Minibinder against the DUF5666 domain-containing protein of Pigmentiaphaga litoralis: mutation notes

The surface covered by this binder is mostly exposed strand backbone, bordered by glycine-rich loops and a scattering of charged side chains. It belongs to a DUF5666 domain-containing protein from Pigmentiaphaga litoralis, and the sequence used may be one domain of it. The binder was a 71-residue minibinder that laid two helices across this surface. Nothing here was measured at the bench: the structures were computed, and so were the effects, each called from how well a structure prediction model rated the interface.

Target sequence: MTALSLAVLCSLAVAHGDWPAQHGGIMNEGGETSFELIQKGKATTVCLSDHGKPIATRGATGTLQVTRAGKETRHDIKAVANGNCLAASGAVMALRAGDTALARVEQADGSVVIGRFAVR

Starting binder sequence: NFIKKIKKILKIILTKELKIVKKPMKKLQKQINVGIEKGSKESLKEVEYLKKIMRPYKEQKYVIEQTLPLL

Predicted complex (target, then binder):
């Protein structure tokens, strides 16, 4: 399978649709970049990938906006060391059915990607 | 040698082609971002259409990026 893996990776690069959660979090809906929103304890983290491949977030910053019943709360998020994730500063309410969230991430190179979450 | 000269020329060509592909991708990404931020049914439908337009550019970009380190 190793020699065919390059051809399969090329085929996966043409595939579309949402990728499954890798950490048991909530996946974004739509968009080109996959976002996973993970809440464990008091920590809230957003991780970026493209068709299963992690997107490095070194030097990235952003915001996570959470909306419940029309009330918006905004949290800064900042890259976690050398990985593909950004962590929220401060506590973020535990999301539940009916909530929405919007992650806006500016990468170190100035590019911006946005992920929208509709909690079910 | 001759093969090394051909590799250098191909590297220049593919580097230029990569820049050409990135332009429409950047424009499409900005449009996708606007649609996601709006979040309406109509805007999200447009985002799905824009993703379909983006797909062949992403494929071309990926192939170039996998080829360049081999040169």
């Amino acid at each position: 399978m190793t020699a065919l893996s390059l051809a399969v990776l090329c085929s996966l690069a043409v595939a579309h649709g949402d990728w499954p959660a890798q950490h048991g979090g909530i996946m974004n809906e739509g968009g080109e970049t996959s976002f996973e929103l993970i809440q464990k304890g008091k920590a809230t983290t957003v991780c970026l990938s493209d068709h299963g491949k992690p997107i490095a977030t070194r030097g990235a910053t952003g915001t996570l906006q959470v909306t419940r019943a029309g009330k918006e709360t905004r949290h800064d998020i900042k890259a976690v060391a050398n990985g593909n994730c950004l962590a929220a500063s401060g506590a973020v309410m535990a999301l539940r059915a009916g909530d929405t969230a919007l992650a806006r991430v500016e990468q170190a190179d100035g590019s911006v990607v946005i992920g929208r979450f509709a909690v079910r | 040698n001759f093969i090394k000269k051909i590799k250098k020329i191909l590297k220049i060509i593919l580097t230029k082609e990569l820049k050409i592909v990135k332009k429409p991708m950047k424009k499409l990404q900005k449009q996708i971002n606007v649609g996601i931020e709006k979040g309406s049914k109509e805007s999200l439908k447009e985002v799905e259409y824009l993703k379909k337009i983006m797909r062949p550019y992403k494929e071309q970009k990926y192939v170039i990026e996998q080829t360049l380190p081999l040169l």

In the starting model, binder helix 1 ran along the target strand at V112-R116. The N33 side chain hydrogen-bonded to the backbone of V112 and packed against I114. I36 also packed on I114, and its backbone hydrogen-bonded to R116. E37 formed a salt bridge with R104, packed on I114 and made a backbone hydrogen bond to R116. Helix 2 faced the acidic, glycine-rich loops: K51 reached the backbone of G31 and packed on G31 and E32, while K58 packed on E32 and formed salt bridges with E32 and D50. This was the first incumbent, and each mutant below was compared with the incumbent of its moment.

The first mutant carried Q29->E, in helix 1. Its predicted affinity was lower, and the incumbent stayed. Q29 had only grazed target residues E32, V112 and V113, and E29 could not be placed with confidence. The mutation put a negative charge near the target's own acidic E32, so repulsion is a plausible reason.

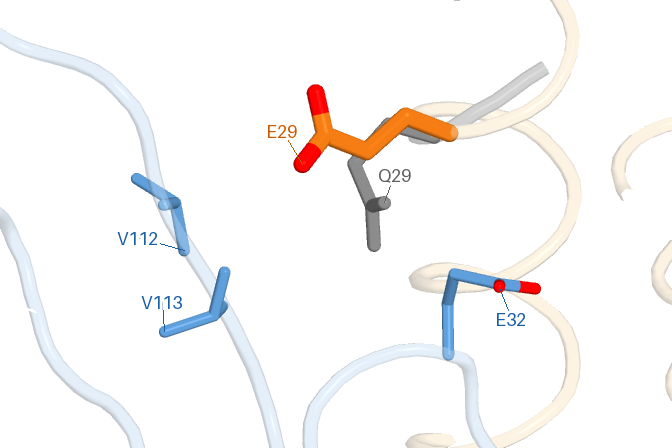
Close-up of Q29->E with target residues E32, V112 and V113; the old side chain is gray, the new one orange and the target's residues blue. Each close-up shows one of several predicted models, with close polar atoms joined by dashes; the text goes by what most predictions agree on, which may be fewer bonds.

R55->H changed a helix 2 residue. Predicted affinity was essentially unchanged, and the incumbent was kept. Neither the arginine nor the histidine held a lasting contact with the target, which probably explains why the swap mattered so little.

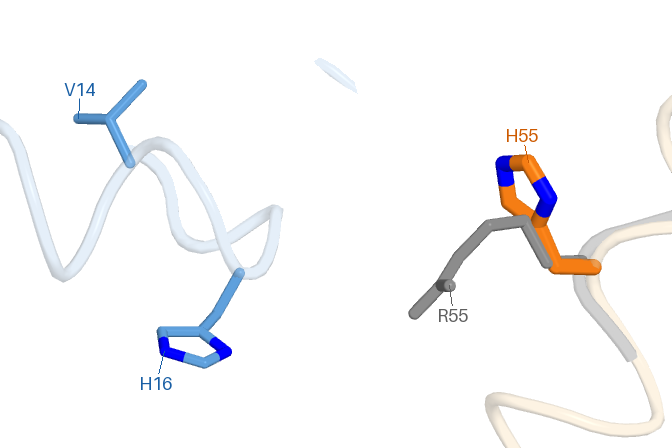
Close-up of R55->H with target residues V14 and H16.

N33->L replaced the helix 1 asparagine that lay over the target strand. The mutation was computed to be strongly unfavorable, so the incumbent stood. N33 had used its side chain to hydrogen-bond to the backbone of V112 while packing on I114; L33 had no reliable placement. Leucine is greasy enough to sit near I114 but cannot form a side-chain hydrogen bond, and that loss is the likely cause.

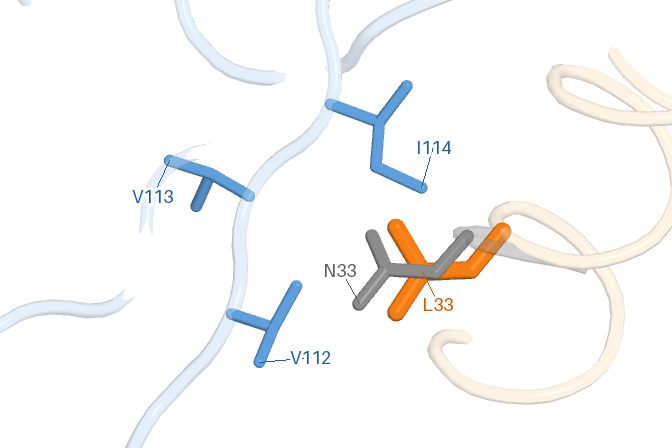
Close-up of N33->L with target residues V112, V113 and I114.

E37->N/E48->Y/E59->R combined one mutation in helix 1 with two in helix 2. Together they were predicted to impair binding severely, and the incumbent did not change. E37 had the most to lose, with its salt bridge to target R104, its packing on I114 and its backbone bond to R116. E48 had only brushed G30 and G31, and E59 had no steady contact. None of the three new residues was placed confidently. Asparagine has no charge to offer R104, which may have contributed, but the set does not show which mutation did the damage.

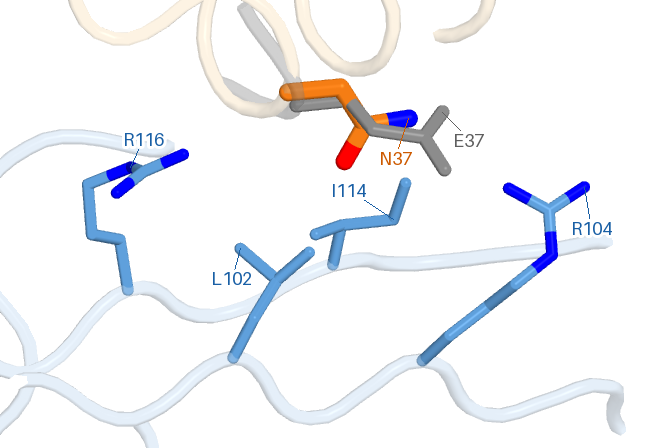
Close-up of E37->N, laid onto the earlier design's pose, with target residues L102, R104, I114 and R116.

I32->A/K38->S/G39->A altered two residues of helix 1 and the glycine in the loop after it. Predicted affinity was far lower, and the incumbent remained. The old contacts were slight: I32 touched G31 and E32, while K38 and G39 touched R116. The replacements had no dependable positions. Contacts this light do not account for so large a drop, and the three mutations cannot be separated.

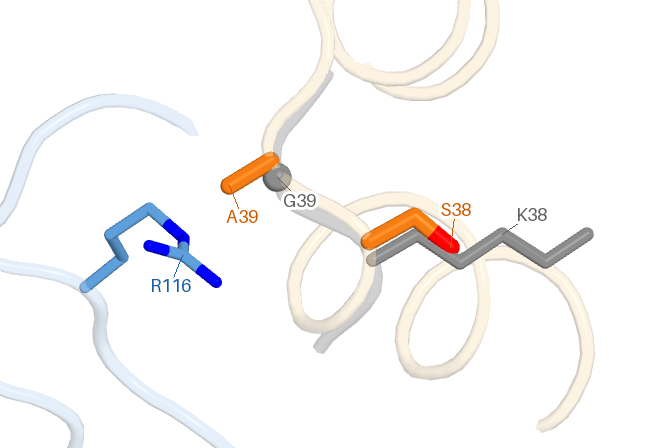
Close-up of G39->A and K38->S, laid onto the earlier design's pose, with target residue R116.

I36->E/E59->D/E65->K placed one mutation in helix 1 and two in helix 2. The combination was predicted to improve binding, and this mutant became the incumbent, carrying E36, D59 and K65 forward. E36 kept the packing on I114 and the backbone hydrogen bond to R116, and added a salt bridge to R116. D59 hydrogen-bonded to H51, where E59 had made no steady contact; residue 65 touched nothing before or after. The binder also shifted. Q29 gained side-chain hydrogen bonds to the backbone of G30 and E32 and packed on V113, while E37 lost its backbone bond to R116 and K51 lost its hold on G31. An acid facing R116 makes sense on charge, though the gain belongs to the set as a whole.

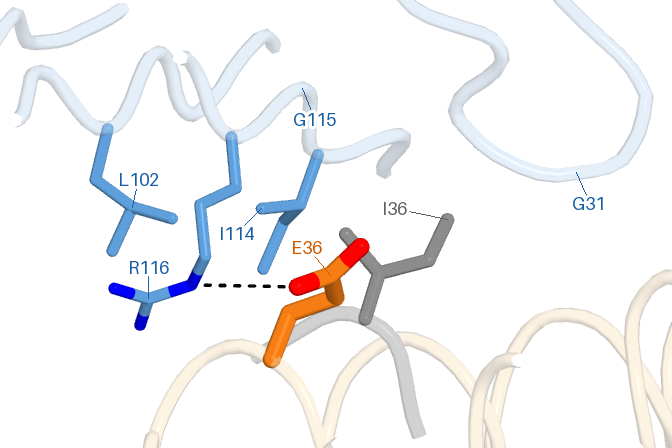
Close-up of I36->E with target residues G31, L102, I114, G115 and R116.

V63->A trimmed a helix 2 side chain. The effect was computed to be neutral, and the incumbent carried on. Residue 63 had no steady target contact in either version, so there was little for the smaller side chain to give up.

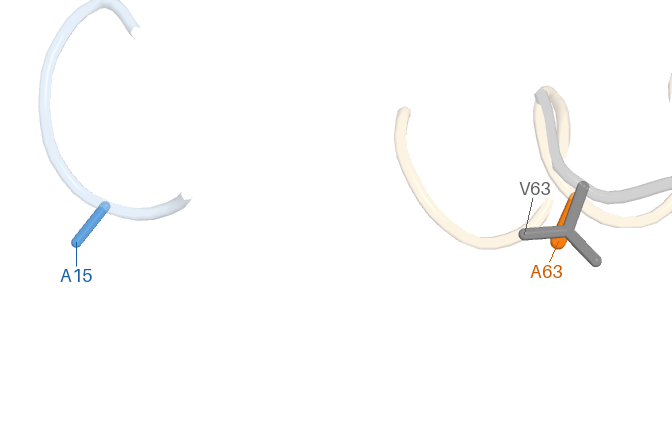
Close-up of V63->A with target residue A15.

N33->R/G39->F/V63->L joined a charged residue in helix 1, an aromatic one in the loop and a slightly larger aliphatic one in helix 2. This mutant was predicted to bind far more weakly, and the incumbent was retained. N33 had been hydrogen-bonded to the V112 backbone and packed on V112 and I114, G39 had grazed R116, and V63 had made no steady contact. No replacement settled into a trustworthy position. Arginine can hydrogen-bond, but it is much longer than asparagine and may not fit the same space; the other two mutations could also have contributed.

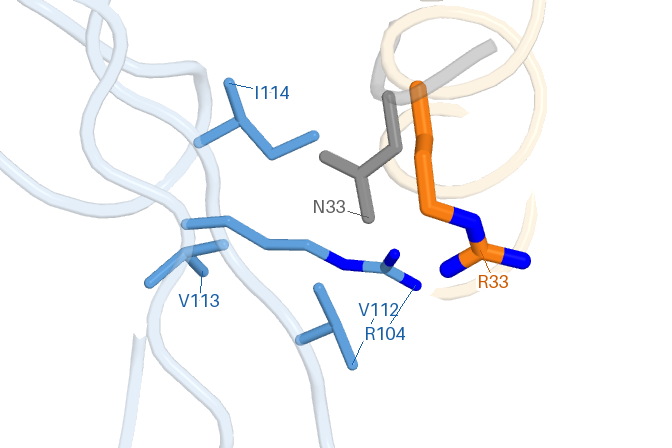
Close-up of N33->R, laid onto the earlier design's pose, with target residues R104, V112, V113 and I114.

E37->A tested the helix 1 glutamate alone. It was computed to be highly unfavorable, leaving the incumbent in place. The salt bridge to R104 disappeared, and A37 kept only a faint touch on I114. The binder moved as well: K51 bonded to the backbone of G30 instead of E29, R55 packed on E32 and K58 hydrogen-bonded to T33, but Q29 lost its bonds to the backbone of G30 and E32. Alanine has no charge to pair with R104, the most direct explanation for the drop.

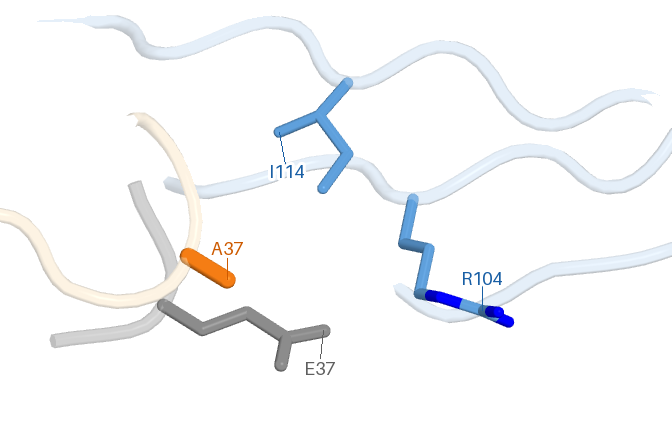
Close-up of E37->A with target residues R104 and I114.

T15->N exchanged one small polar residue for another in helix 1. Predicted affinity held steady, and the incumbent was unchanged. Neither side chain made a steady contact with the target, in keeping with the flat result.

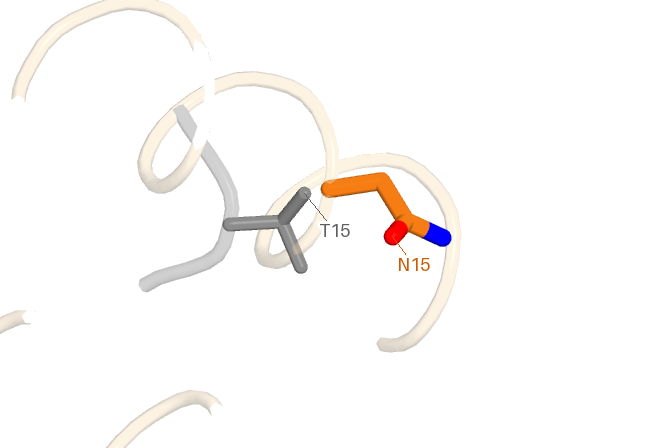
Close-up of T15->N, with no target residue close enough to be drawn.

I32->T/K58->N/D59->E changed one residue in helix 1 and two neighbors in helix 2. Predicted affinity was lower, and the incumbent held. I32 lost its light touch on G30 and G31. K58 had formed a salt bridge with E29 and packed on E32 and H51, whereas N58 packed only on E32. E59 kept the hydrogen bond to H51 and added packing on L12 and H51. In the shifted pose K51 packed on G31, but Q29 lost its backbone hydrogen bonds and its packing on V113. Losing lysine's positive charge beside acidic E29 is a reasonable suspect, not an isolated cause.

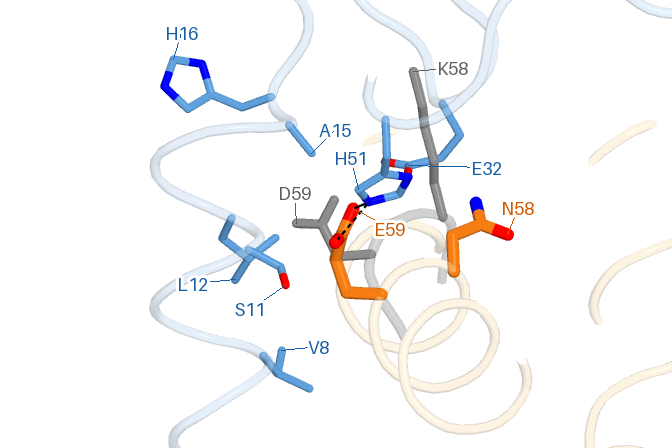
Close-up of D59->E and K58->N with target residues V8, S11, L12, A15, H16, E32 and H51.

L44->W put a large aromatic residue near the start of helix 2. It was predicted to improve binding and became the incumbent, adding W44 to the earlier changes. The local contact does not explain the gain: L44 had packed on R116, while W44 made no steady target contact. Elsewhere, Q29 packed on E32, the N33 side chain added a hydrogen bond to the I114 backbone, and E36 hydrogen-bonded to N28. In exchange, Q29 lost its bond to the G30 backbone, E36 its salt bridge to R116, and K58 its salt bridge to E29. The benefit, if real, seems to be indirect.

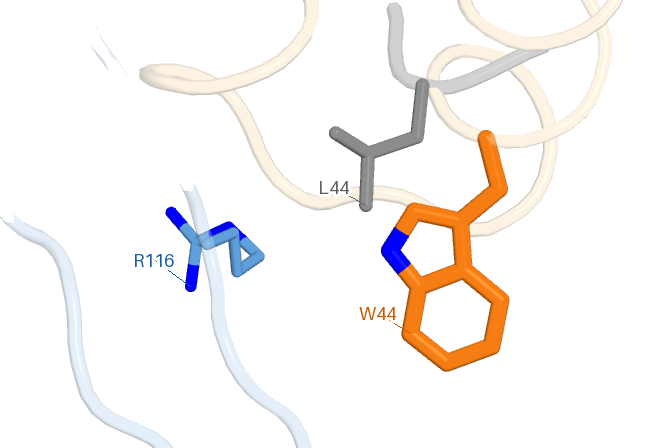
Close-up of L44->W with target residue R116.

K30->I turned a charged helix 1 residue into a greasy one. Predicted affinity fell sharply, and the incumbent was not replaced. Residue 30 had no steady target contact with either side chain. The losses lay elsewhere: Q29 no longer packed on E32, E36 no longer packed on G115, and K51 dropped its hydrogen bond to N28. Why this mutation should disturb them is not clear from the contacts.

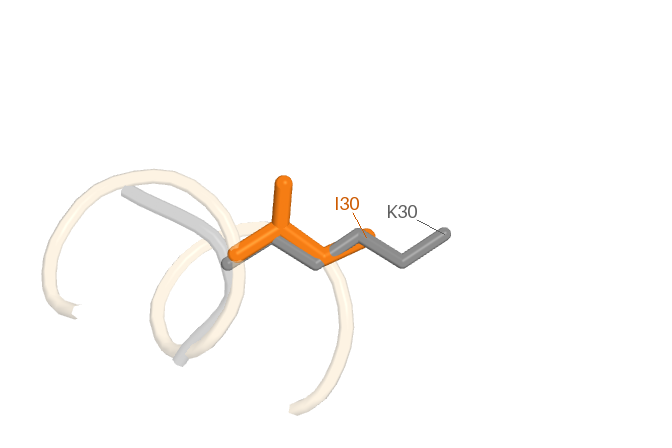
Close-up of K30->I, with no target residue close enough to be drawn.

G39->E placed an acidic side chain in the loop between the helices. The mutation was computed to be very unfavorable, and the incumbent kept its place. G39 had only skimmed R116; E39 sat close to target E72, another negative charge. E36 regained a salt bridge to R116 and W44 packed on that arginine, but Q29 lost its packing on E32, and E36 lost both its hydrogen bond to N28 and its packing on G115. Repulsion between E39 and E72 probably contributed.

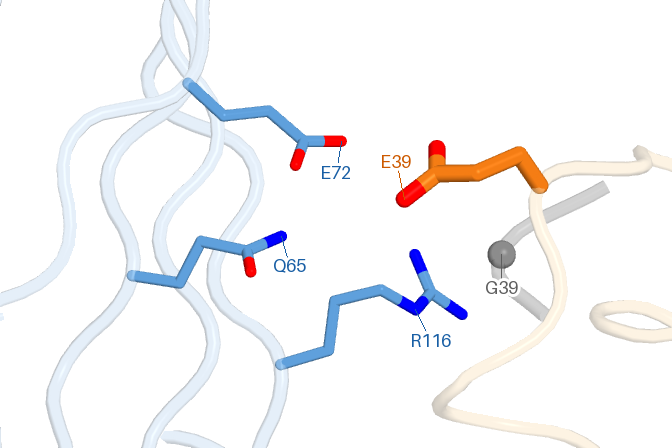
Close-up of G39->E with target residues Q65, E72 and R116.

E17->I/M25->L/D59->E made two mutations in helix 1 and one in helix 2. The set was predicted to impair binding, so the incumbent stayed. E17 lost a light touch on L4, and residue 25 grazed E32 both before and after. E59 preserved the hydrogen bond to H51 and packed on it too, while K58 gained packing on G31. These contacts give no clear reason for the decline.

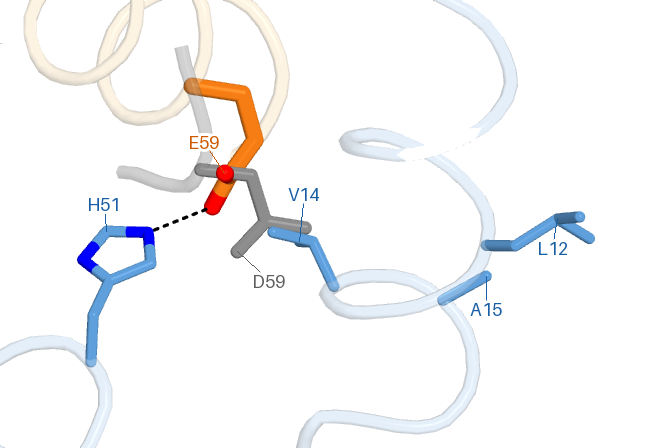
Close-up of D59->E with target residues L12, V14, A15 and H51.

I6->F/V34->A/V63->A enlarged one helix 1 side chain and trimmed two others, one in each helix. Predicted affinity barely moved, and the incumbent was left as it was. Residues 6 and 34 had no steady target contact in either version. V63 had packed on S11 and A63 did not, so that small contact appears to be dispensable, at least in this combination.

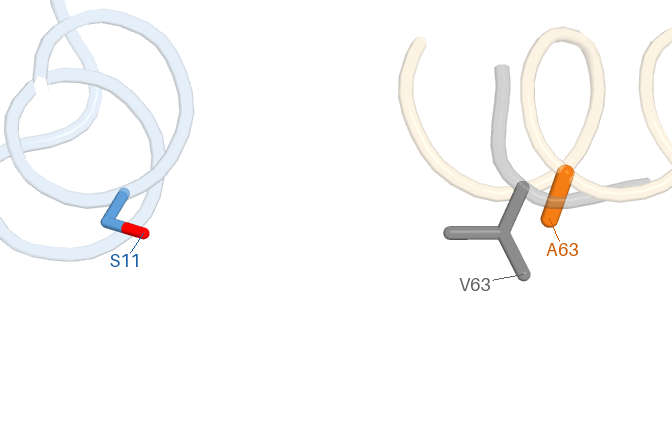
Close-up of V63->A with target residue S11.

P56->Y replaced a helix 2 proline with a bulky aromatic residue. It was predicted to weaken binding greatly, and the incumbent survived. Neither residue made a steady target contact, and the one listed loss was Q29's packing on E32. That is too little to explain the size of the effect.

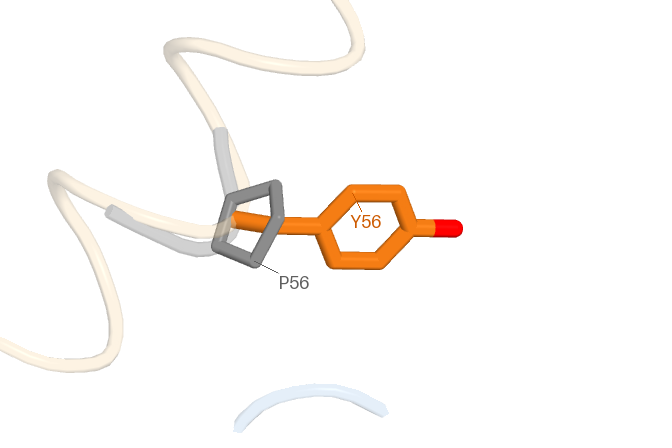
Close-up of P56->Y, with no target residue close enough to be drawn.

N33->T/R55->E/Q66->N changed the central helix 1 asparagine and two helix 2 residues. Predicted affinity was much lower, and the incumbent was untouched. N33 had hydrogen-bonded to the backbone of V112 and I114 and packed on V113 and I114; R55 had skimmed H16 and G17, and Q66 had skimmed K53. The new side chains had no confident placement. Threonine can hydrogen-bond but is shorter than asparagine, so it may not reach the same partners. The reversed charge at residue 55 could also matter.

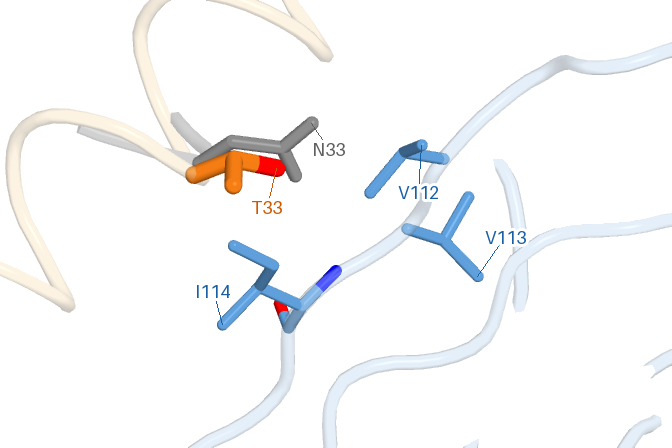
Close-up of N33->T, laid onto the earlier design's pose, with target residues V112, V113 and I114.

The best design overall was therefore the incumbent set by L44->W, which differed from the start by I36->E, L44->W, E59->D and E65->K. Its predicted affinity was far higher than that of the starting design, and its modelled interface was confident.

Final binder sequence: NFIKKIKKILKIILTKELKIVKKPMKKLQKQINVGEEKGSKESWKEVEYLKKIMRPYKDQKYVIKQTLPLL

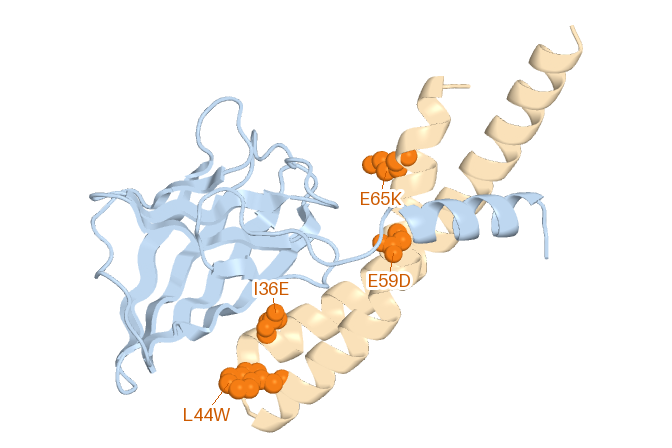
The whole final complex, target pale blue and binder pale orange, with the side chains that differ from the start as orange spheres.

What this target wants, as far as the predictions favor anything, is a polar and correctly charged helix 1 against its strand. N33 should stay asparagine: its side chain bonded to the backbone of V112 and I114, and leucine alone was strongly unfavorable, while arginine and threonine failed only in combinations. E37 should keep its negative charge for R104, as the alanine mutant showed on its own. Position 36 did well as glutamate, which reached N28 and R116 in different models, though it arrived with two other mutations. Position 29 favored a neutral polar side chain that could bond to the E32 backbone; an acid there was predicted to be worse.

On helix 2, lysines at 51 and 58 suited the loops around E29, G31 and E32, although K58 was tested only within a set. D59 bonded to H51, and both sets that lengthened it to glutamate scored lower, without proving that this change was to blame. M54, K61 and Y62 also touched the target in the final model but were never varied. W44 was favorable without a steady contact of its own.

The things to avoid are acidic side chains near E32 or E72, and greasy replacements for N33 or K30. G39 is best left as glycine: glutamate was very unfavorable alone, and alanine and phenylalanine appeared only in failing sets. P56 should also stay, even though its contacts do not say why. Positions 15 and 63 tolerated the small changes tried, so they offer more freedom but little expected gain.